Side-chain replacements in a nanobody against a bacterial nucleotidyltransferase domain

The target, a bacterial polymerase beta nucleotidyltransferase domain-containing protein: MLKTELCRDDDLIIETLRGALPDLAAIYRFGSTATGQAGKDSDVDIAVLPAAPLDPTFRWTLQERLAVALHRSVDLVDLLQASTVMRMQVLESAILLFDGGPAARLRFETAACSGYARLNEERRAILDQVRREGTVYGR

The starting nanobody: QVQLQESGGGLVQAGGSLRLSCAASGSLSSIYVMGWYRQAPGKQREFVAISVGGLTSYAGSVKGRFTISRDNAKNTVYLQMNSLEPEDTAVYYCNVLRYRGDYWGQGTQVTVSA

Modelled complex:
């Protein structure tokens, strides 16, 4: 029973989300509970890759159902609607709990990494222009 | 599209027991998330118990007194309520979470007299 409490939490997450969202491509746990830095009161950070974007009200409902089932605060992220930065934050620390659509998952992860690299190139170009223009005006 | 029918409510004296039932019908291929909530007059609806994939979880106020169980063949969830207290007086609602839907029954009244 000692290890079953942690397995039970992940099982509750998987069963709840699969029951409510039957065509999930992936479920991830991320953040401090995935990196081993969580305290007892830390939020449980969960991300899903669904077949279609979640209605915001339904996403909140799932988040609350998970919270009551786990007896902990839960943050549920819909990766189809997450920002480029948020997608990479999830993938950086993620533990894959469920792989329901490996092809769709791989396409998503590849696209998220490519989008993040492009955002960083855009930021760099903007910062370089500010530096040049500030230097040129010599103030 | 999901129809929920609660039964088993009624009037009982403190210390007594009741068993609530909720049958889900309609075009469901599977139901994994079924549960019970309750609402006392003038209060917000609160979580009581949930059954998902053979796993269960309870509100702290009912843990040890209430037991959720289910019959997957009948898509029915039960709530066995023991050692009832006046504070358990409420309308009890069955809930199903499935296919991007949040479905609720009409509720069944439970009244616990001192």
């Amino acid at each position: 029973m000692l290890k079953t409490e942690l397995c039970r939490d992940d099982d509750l997450i998987i069963e709840t989300l699969r029951g409510a969202l039957p065509d999930l491509a992936a479920i991830y746990r991320f953040g401090s509970t995935a990196t081993g830095q969580a305290g007892k009161d830390s939020d449980v950070d969960i991300a899903v890759l669904p077949a279609a974007p979640l209605d915001p009200t339904f996403r909140w409902t799932l988040q609350e159902r998970l919270a009551v089932a786990l007896h902990r605060s839960v943050d549920l992220v819909d990766l189809l609607q997450a920002s480029t930065v948020m997608r990479m934050q999830v993938l950086e620390s993620a533990i894959l709990l469920f792989d329901g659509g490996p092809a769709a998952r791989l396409r998503f992860e590849t696209a998220a990494c490519s989008g993040y690299a492009r955002l960083n190139e855009e930021r760099r170009a903007i910062l370089d222009q500010v530096r040049r223009e500030g230097t040129v005006y010599g103030r | 599209q999901v129809q929920l029918q609660e039964s088993g409510g009624g009037l009982v004296q403190a210390g007594g027991s009741l068993r609530l039932s909720c049958a889900a019908s309609g075009s469901l291929s599977s139901i994994y998330v079924m549960g019970w909530y309750r609402q006392a007059p003038g209060k917000q609806r609160e979580f009581v118990a949930i059954s998902v994939g053979g796993l269960t979880s309870y509100a702290g106020s009912v843990k040890g007194r209430f037991t959720i169980s289910r019959d997957n063949a009948k898509n029915t969830v039960y709530l066995q309520m023991n050692s009832l207290e006046p504070e358990d007086t409420a309308v009890y609602y069955c809930n199903v979470l499935r296919y991007r839907g949040d479905y609720w029954g009409q509720g069944t009244q439970v009244t616990v007299s001192a």

Residues are numbered sequentially along each chain, without an antibody numbering scheme. All structures and outcomes here are computer predictions, and none has been measured.

The site comprises two helical stretches of the target, Arg8 to Ala20 and Phe58 to Leu70, with neighbouring loops. The nanobody's CDR2 lies against target Arg8, Asp11, Leu12, Glu15, Ala69 and His71. CDR3 bonds to the backbone of target Ala20 and reaches Pro22, Ala52 and Phe58. Target Arg65 is surrounded by the nanobody's Tyr37, Asn95, Leu97 and Asp102. Each design modifies the running best, initially the starting nanobody, and is compared with it.

1. Y99R+R100W is predicted to bind worse. Both original CDR3 residues hydrogen-bond to the backbone of target Ala20, and Arg100 also lies against target Phe58 and bonds to the backbone of target Ala52 and Pro53. Tryptophan may be unable to combine that reach and polarity, but no reliable pose emerges to show it.

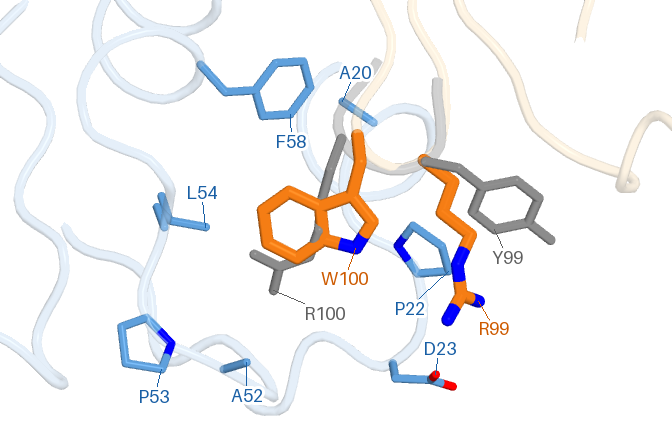
Y99R+R100W near target Ala20, Pro22, Ala52 and Phe58, with old side chains gray, new ones orange and target residues blue. These views use one predicted model apiece and draw its polar contacts as dashes; the text goes by what most predictions agree on, which may be fewer bonds.

2. G53L+R98F gives a large predicted loss. Gly53 in CDR2 only grazes target Glu15, and Arg98 in CDR3 target Gly19 and Ala20. The variant cannot be placed with confidence, and such faint original contacts do not explain why.

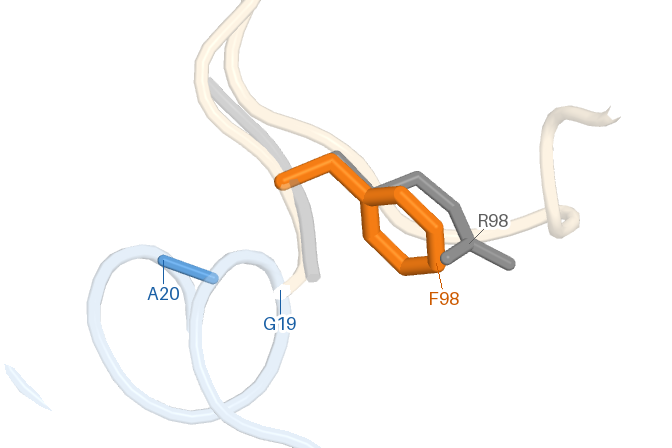
R98F beside target Gly19 and Ala20.

3. Y32W+G101S comes out ahead in the prediction and becomes the running best. Neither tyrosine nor tryptophan at CDR1 position 32 holds a steady contact here, and Ser101 in CDR3 skims target Phe58 as glycine did. The contacts leave the gain unexplained.

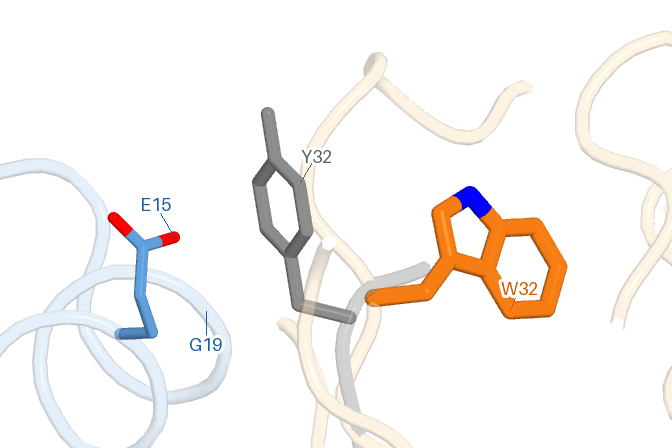
Y32W near target Glu15 and Gly19.

4. Y58R+S101Q leaves predicted binding about level and is not kept. CDR2 position 58 bonds to target His71 through its backbone, which arginine preserves, and Gln101 remains marginal to target Phe58. Neither side chain appears to contribute much.

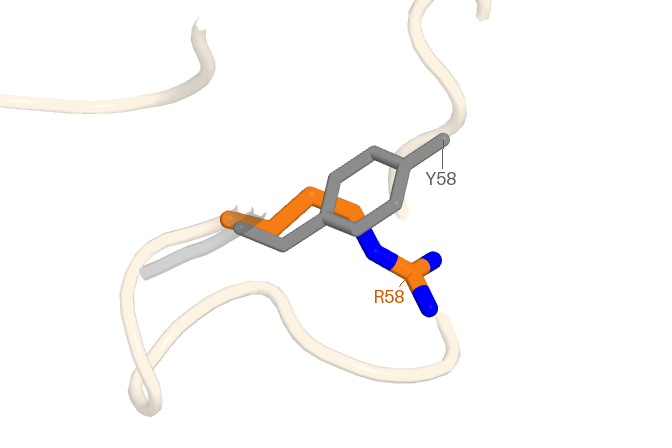
Y58R, with no target residue close enough to be drawn.

5. T56V+L97I+R98G+R100N is predicted to bind more weakly. Val56 loses threonine's backbone bond to target Arg8, while Ile97 retains leucine's contacts and adds target Leu62, and Gly98 stays peripheral. Asn100 keeps the backbone bond to target Ala20 and touches Pro22, but gives up target Leu21, Ala52 and Phe58. Losses at 56 and 100 plausibly outweigh the new packing here and elsewhere.

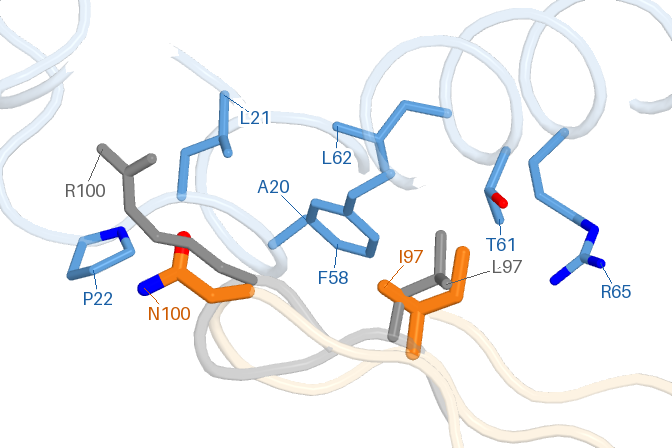
L97I and R100N among target Ala20, Pro22, Phe58, Leu62 and Arg65.

6. With R98Y+Y99R the nanobody is predicted to bind better, and both replacements enter the running best. Tyr98 is as peripheral as arginine was. Arg99 keeps the backbone bond to target Ala20 but loses the contact with target Pro22, and Leu97 lets go of target Phe58, so the contacts offer no reason for the gain. Since Arg99 is tolerated here, R100W becomes the likelier liability in design 1.

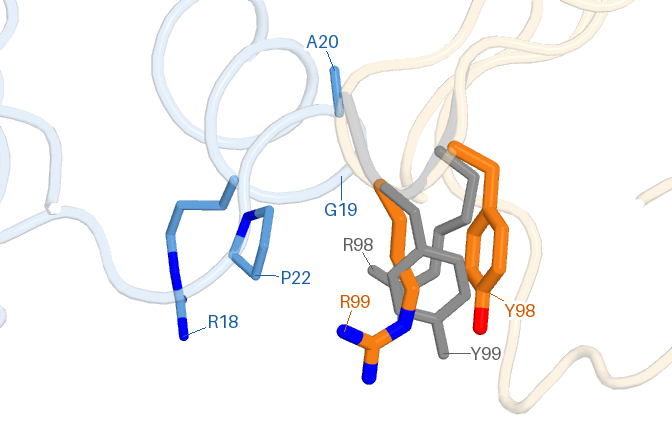
R98Y+Y99R beside target Arg18, Gly19, Ala20 and Pro22.

7. L55Q+S57L+Y98A+R99V falls far behind in the prediction, with no dependable pose. In the running best, CDR2's Leu55 rests against target Asp11 and Leu12, while Ser57 hydrogen-bonds to target His71 and the Ala69 backbone. Making the first polar and the second nonpolar may spoil both, although the CDR3 replacements could also contribute.

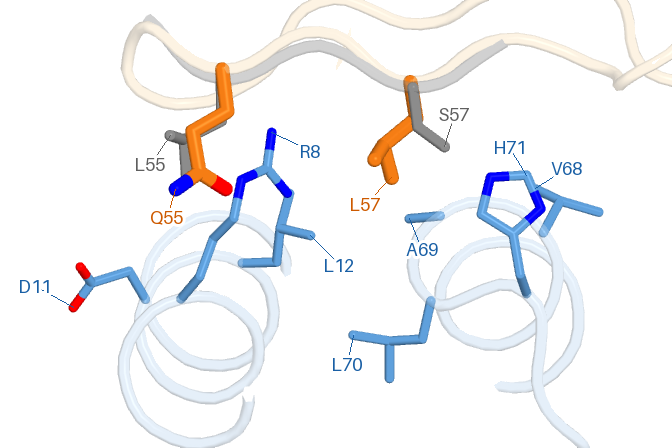
L55Q and S57L laid onto the earlier design's pose, near target Asp11, Leu12, Ala69 and His71.

8. V33Q+V52R+S57W+R99L is predicted to bind far more weakly. Val33 in CDR1 and Val52 in CDR2 sit against target Thr16 and Glu15, respectively. Longer side chains there, with a bulky ring replacing Ser57, may crowd the helix, but the variant's position is too uncertain to tell.

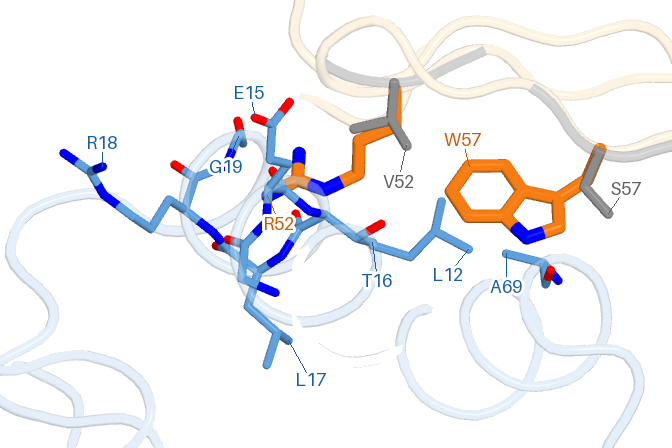
V52R and S57W laid onto the earlier design's pose, near target Leu12, Glu15, Thr16 and Ala69.

9. V52I+S57N brings a large predicted loss, and no convincing arrangement is found. Isoleucine adds just one carbon beside target Glu15, and asparagine can hydrogen-bond, though with a different geometry from serine's bonds to target Ala69 and His71. At least one of these positions seems sensitive to exact shape.

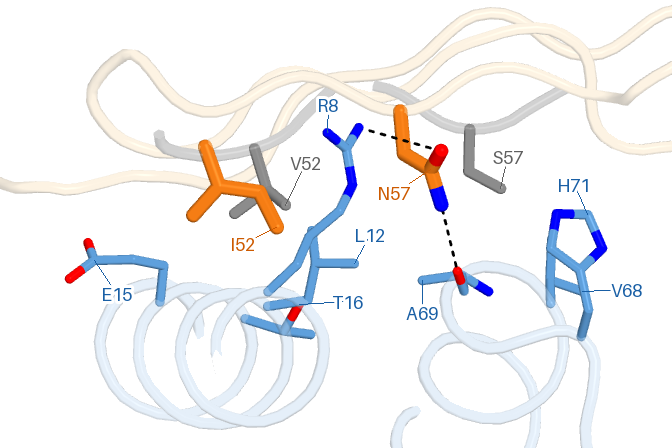
V52I+S57N near target Glu15, Thr16, Ala69 and His71.

10. L55F+Y58S+N95Q+R99L is predicted to bind much worse. It enlarges the side chain against target Asp11 and Leu12 and lengthens the CDR3 amide that hydrogen-bonds to target Arg65. Either might disturb a close fit, but without a trustworthy pose neither can be separated from the changes at 58 and 99.

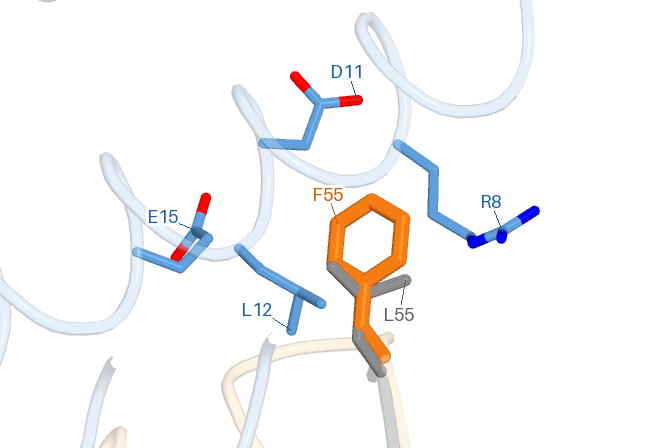
L55F beside target Arg8, Asp11, Leu12 and Glu15.

11. For L55K+L97M, the prediction is far weaker binding and an unresolved pose. Leu55 covers target Asp11 and Leu12, and Leu97 lies against target Ala20 and Arg65. Both replacements are unbranched and flexible, so they may fill these spaces less well, even though lysine could in principle pair with target Asp11.

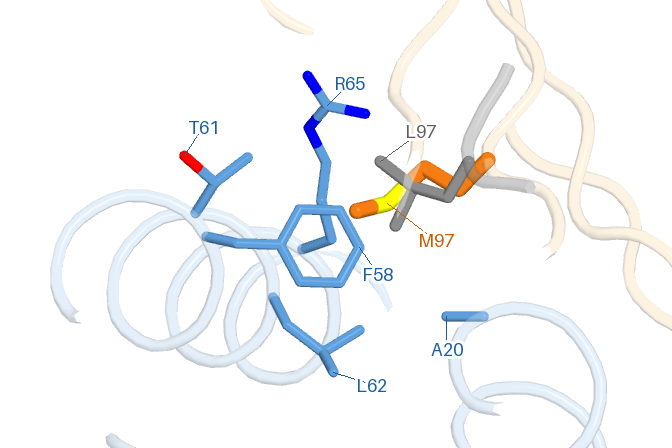
L97M among target Ala20, Phe58, Leu62 and Arg65.

12. W32Y+R99Y+R100G+S101G comes out far behind in the prediction and yields no credible complex. In the running best, Trp32 now lies against target Glu15 and Gly19, and Arg100 reaches target Ala52 and Phe58. Three replacements restore starting residues, which directs suspicion to removing the Arg100 side chain, perhaps aggravated by the flexibility of adjacent glycines.

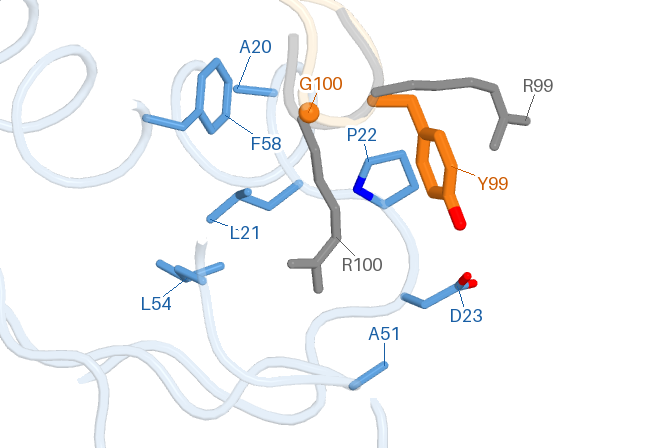
R99Y and R100G near target Ala20, Pro22, Leu54 and Phe58.

13. A large predicted loss follows G53K+L55V+R100H+S101W. Valine shortens the side chain facing target Asp11 and Leu12, and histidine lacks arginine's reach toward the target Ala52 backbone. Positions 53 and 101, previously at the margin, both gain bulk. The pose is unreliable, so the cause remains open.

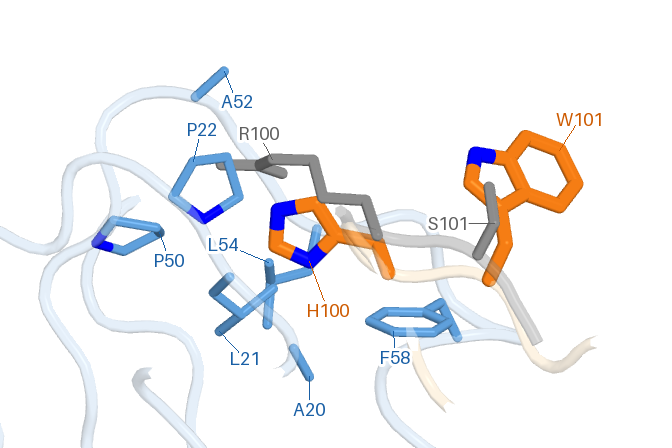
R100H and S101W laid onto the earlier design's pose, near target Ala20, Pro22, Ala52 and Phe58.

14. S101R+D102M is predicted to bind far worse, again without a settled pose. Asp102 in CDR3 forms a salt bridge with target Arg65 and touches target Phe58 and Thr61. Methionine cannot supply that charge, and Arg101 adds a positive one nearby, so electrostatics is a plausible cause.

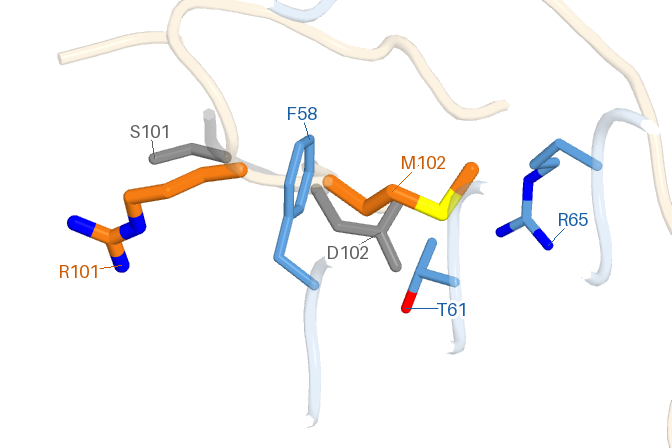
S101R+D102M laid onto the earlier design's pose, near target Phe58, Thr61 and Arg65.

15. I50Q+L55M+Y98W+D102E also produces a large predicted loss. Gln50 and Trp98 remain marginal, and Met55 keeps leucine's contacts while adding target Glu15. Glu102 preserves the salt bridge to target Arg65 but leaves Phe58 and Thr61, and the unchanged Ser57 loses its bonds to target Ala69 and His71. Keeping the charge pair is apparently insufficient when the surrounding fit shifts.

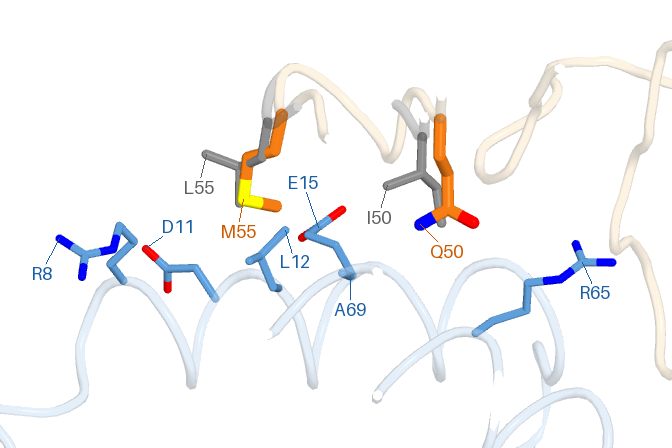
I50Q and L55M near target Asp11, Leu12, Glu15, Arg65 and Ala69.

16. W32Y+R100G is predicted to bind more weakly. Tyr32 still touches target Gly19 but no longer Glu15. Gly100 retains the backbone bond to target Ala20 while losing target Ala52 and Phe58, and Asp102 parts from target Thr61. As in design 5, the backbone bond seems not to compensate for arginine's side chain, though Tyr32 may share the cost.

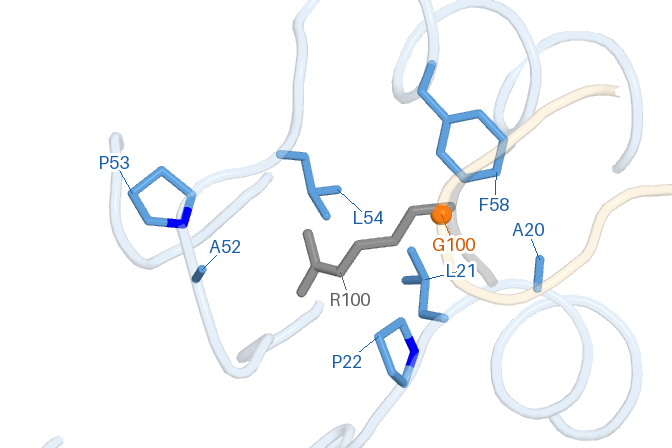
R100G near target Ala20, Ala52, Pro53 and Phe58.

17. S29F+I31Q+S57R+S101G is predicted to bind more tightly and becomes the running best. Arg57 trades serine's bonds to target Ala69 and His71 for a salt bridge with target Asp9, a bond to the Arg8 backbone and contact with Leu12. In CDR1, Phe29 makes no steady contact and Gln31 just brushes target Gly19, while Gly101 stays marginal. Nearby contacts shift, with Leu97 regaining target Phe58 and Tyr37 losing its hydrogen bond to target Arg65. Arg57 is the likeliest source of the gain, since it offers length and positive charge that leucine, tryptophan and asparagine lack, but it is not tested alone.

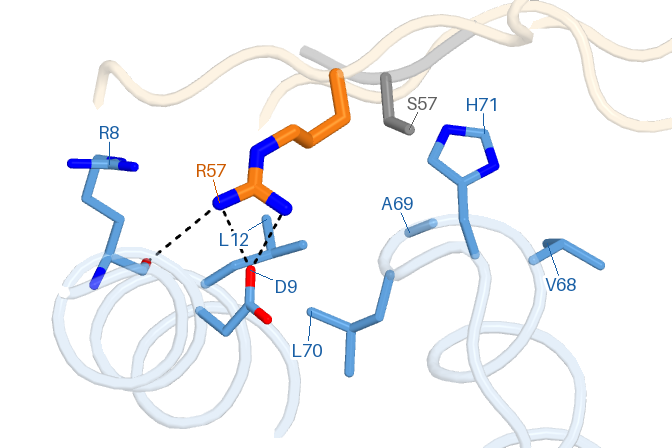
S57R among target Arg8, Asp9, Leu12, Ala69 and His71.

18. V52Y+L97T is predicted to bind much more weakly and cannot be positioned reliably. Val52 fits against target Glu15 and Thr16, where tyrosine may be too large. Threonine is smaller and more polar than Leu97 and may cover target Phe58 and Arg65 poorly.

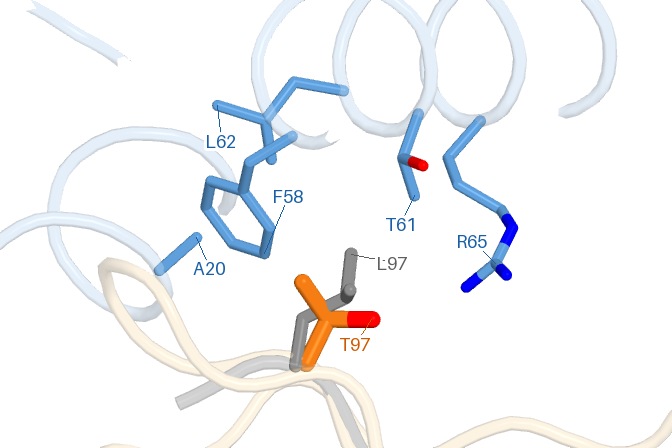
L97T laid onto the earlier design's pose, near target Ala20, Phe58, Leu62 and Arg65.

Design 17 is the best overall, with a confidently modelled interface and far better predicted binding than the start. It carries S29F+I31Q+Y32W+S57R+R98Y+Y99R, with position 101 back at glycine.

Its sequence: QVQLQESGGGLVQAGGSLRLSCAASGSLFSQWVMGWYRQAPGKQREFVAISVGGLTRYAGSVKGRFTISRDNAKNTVYLQMNSLEPEDTAVYYCNVLYRRGDYWGQGTQVTVSA

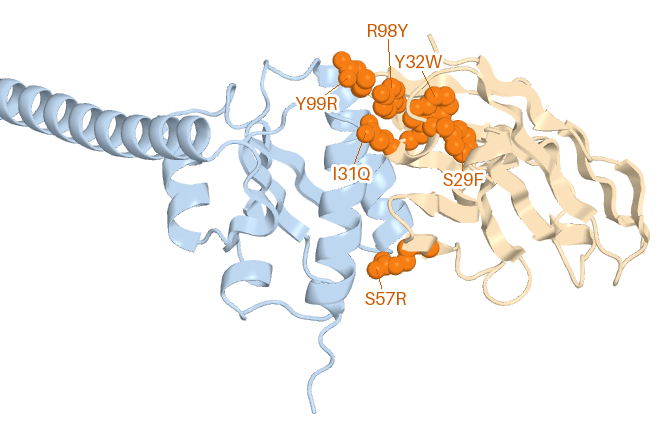
The final complex, with the target pale blue, the nanobody pale orange and side chains that differ from the start as orange spheres.

The predictions favor a binder that engages both helical stretches and the loops beside them. Along the first helix, they favor compact valines at nanobody positions 33 and 52 against target Glu15, Thr16 and Gly19, Leu55 over target Asp11 and Leu12, and a long, positive Arg57 reaching target Asp9. Around target Arg65, they favor the acidic Asp102, the short amide of Asn95 and the nonpolar Leu97, which also meets target Phe58. Framework Tyr37 and Trp104 flank the same arginine, and Phe47 covers target Val68 and Ala69. Positions 99 and 100 supply backbone bonds to target Ala20, with arginine preferred at 100 for its reach to target Phe58 and the Ala52 and Pro53 backbone.

Positions 58, 98 and 101 accept some variation, and Trp32 belongs to a favored pair of replacements. The predictions argue against replacing Arg100, enlarging Val52, filling Gly53, or altering Leu55, Leu97 or Asp102, even conservatively. Because every design changes several residues, these preferences are inferences from combinations.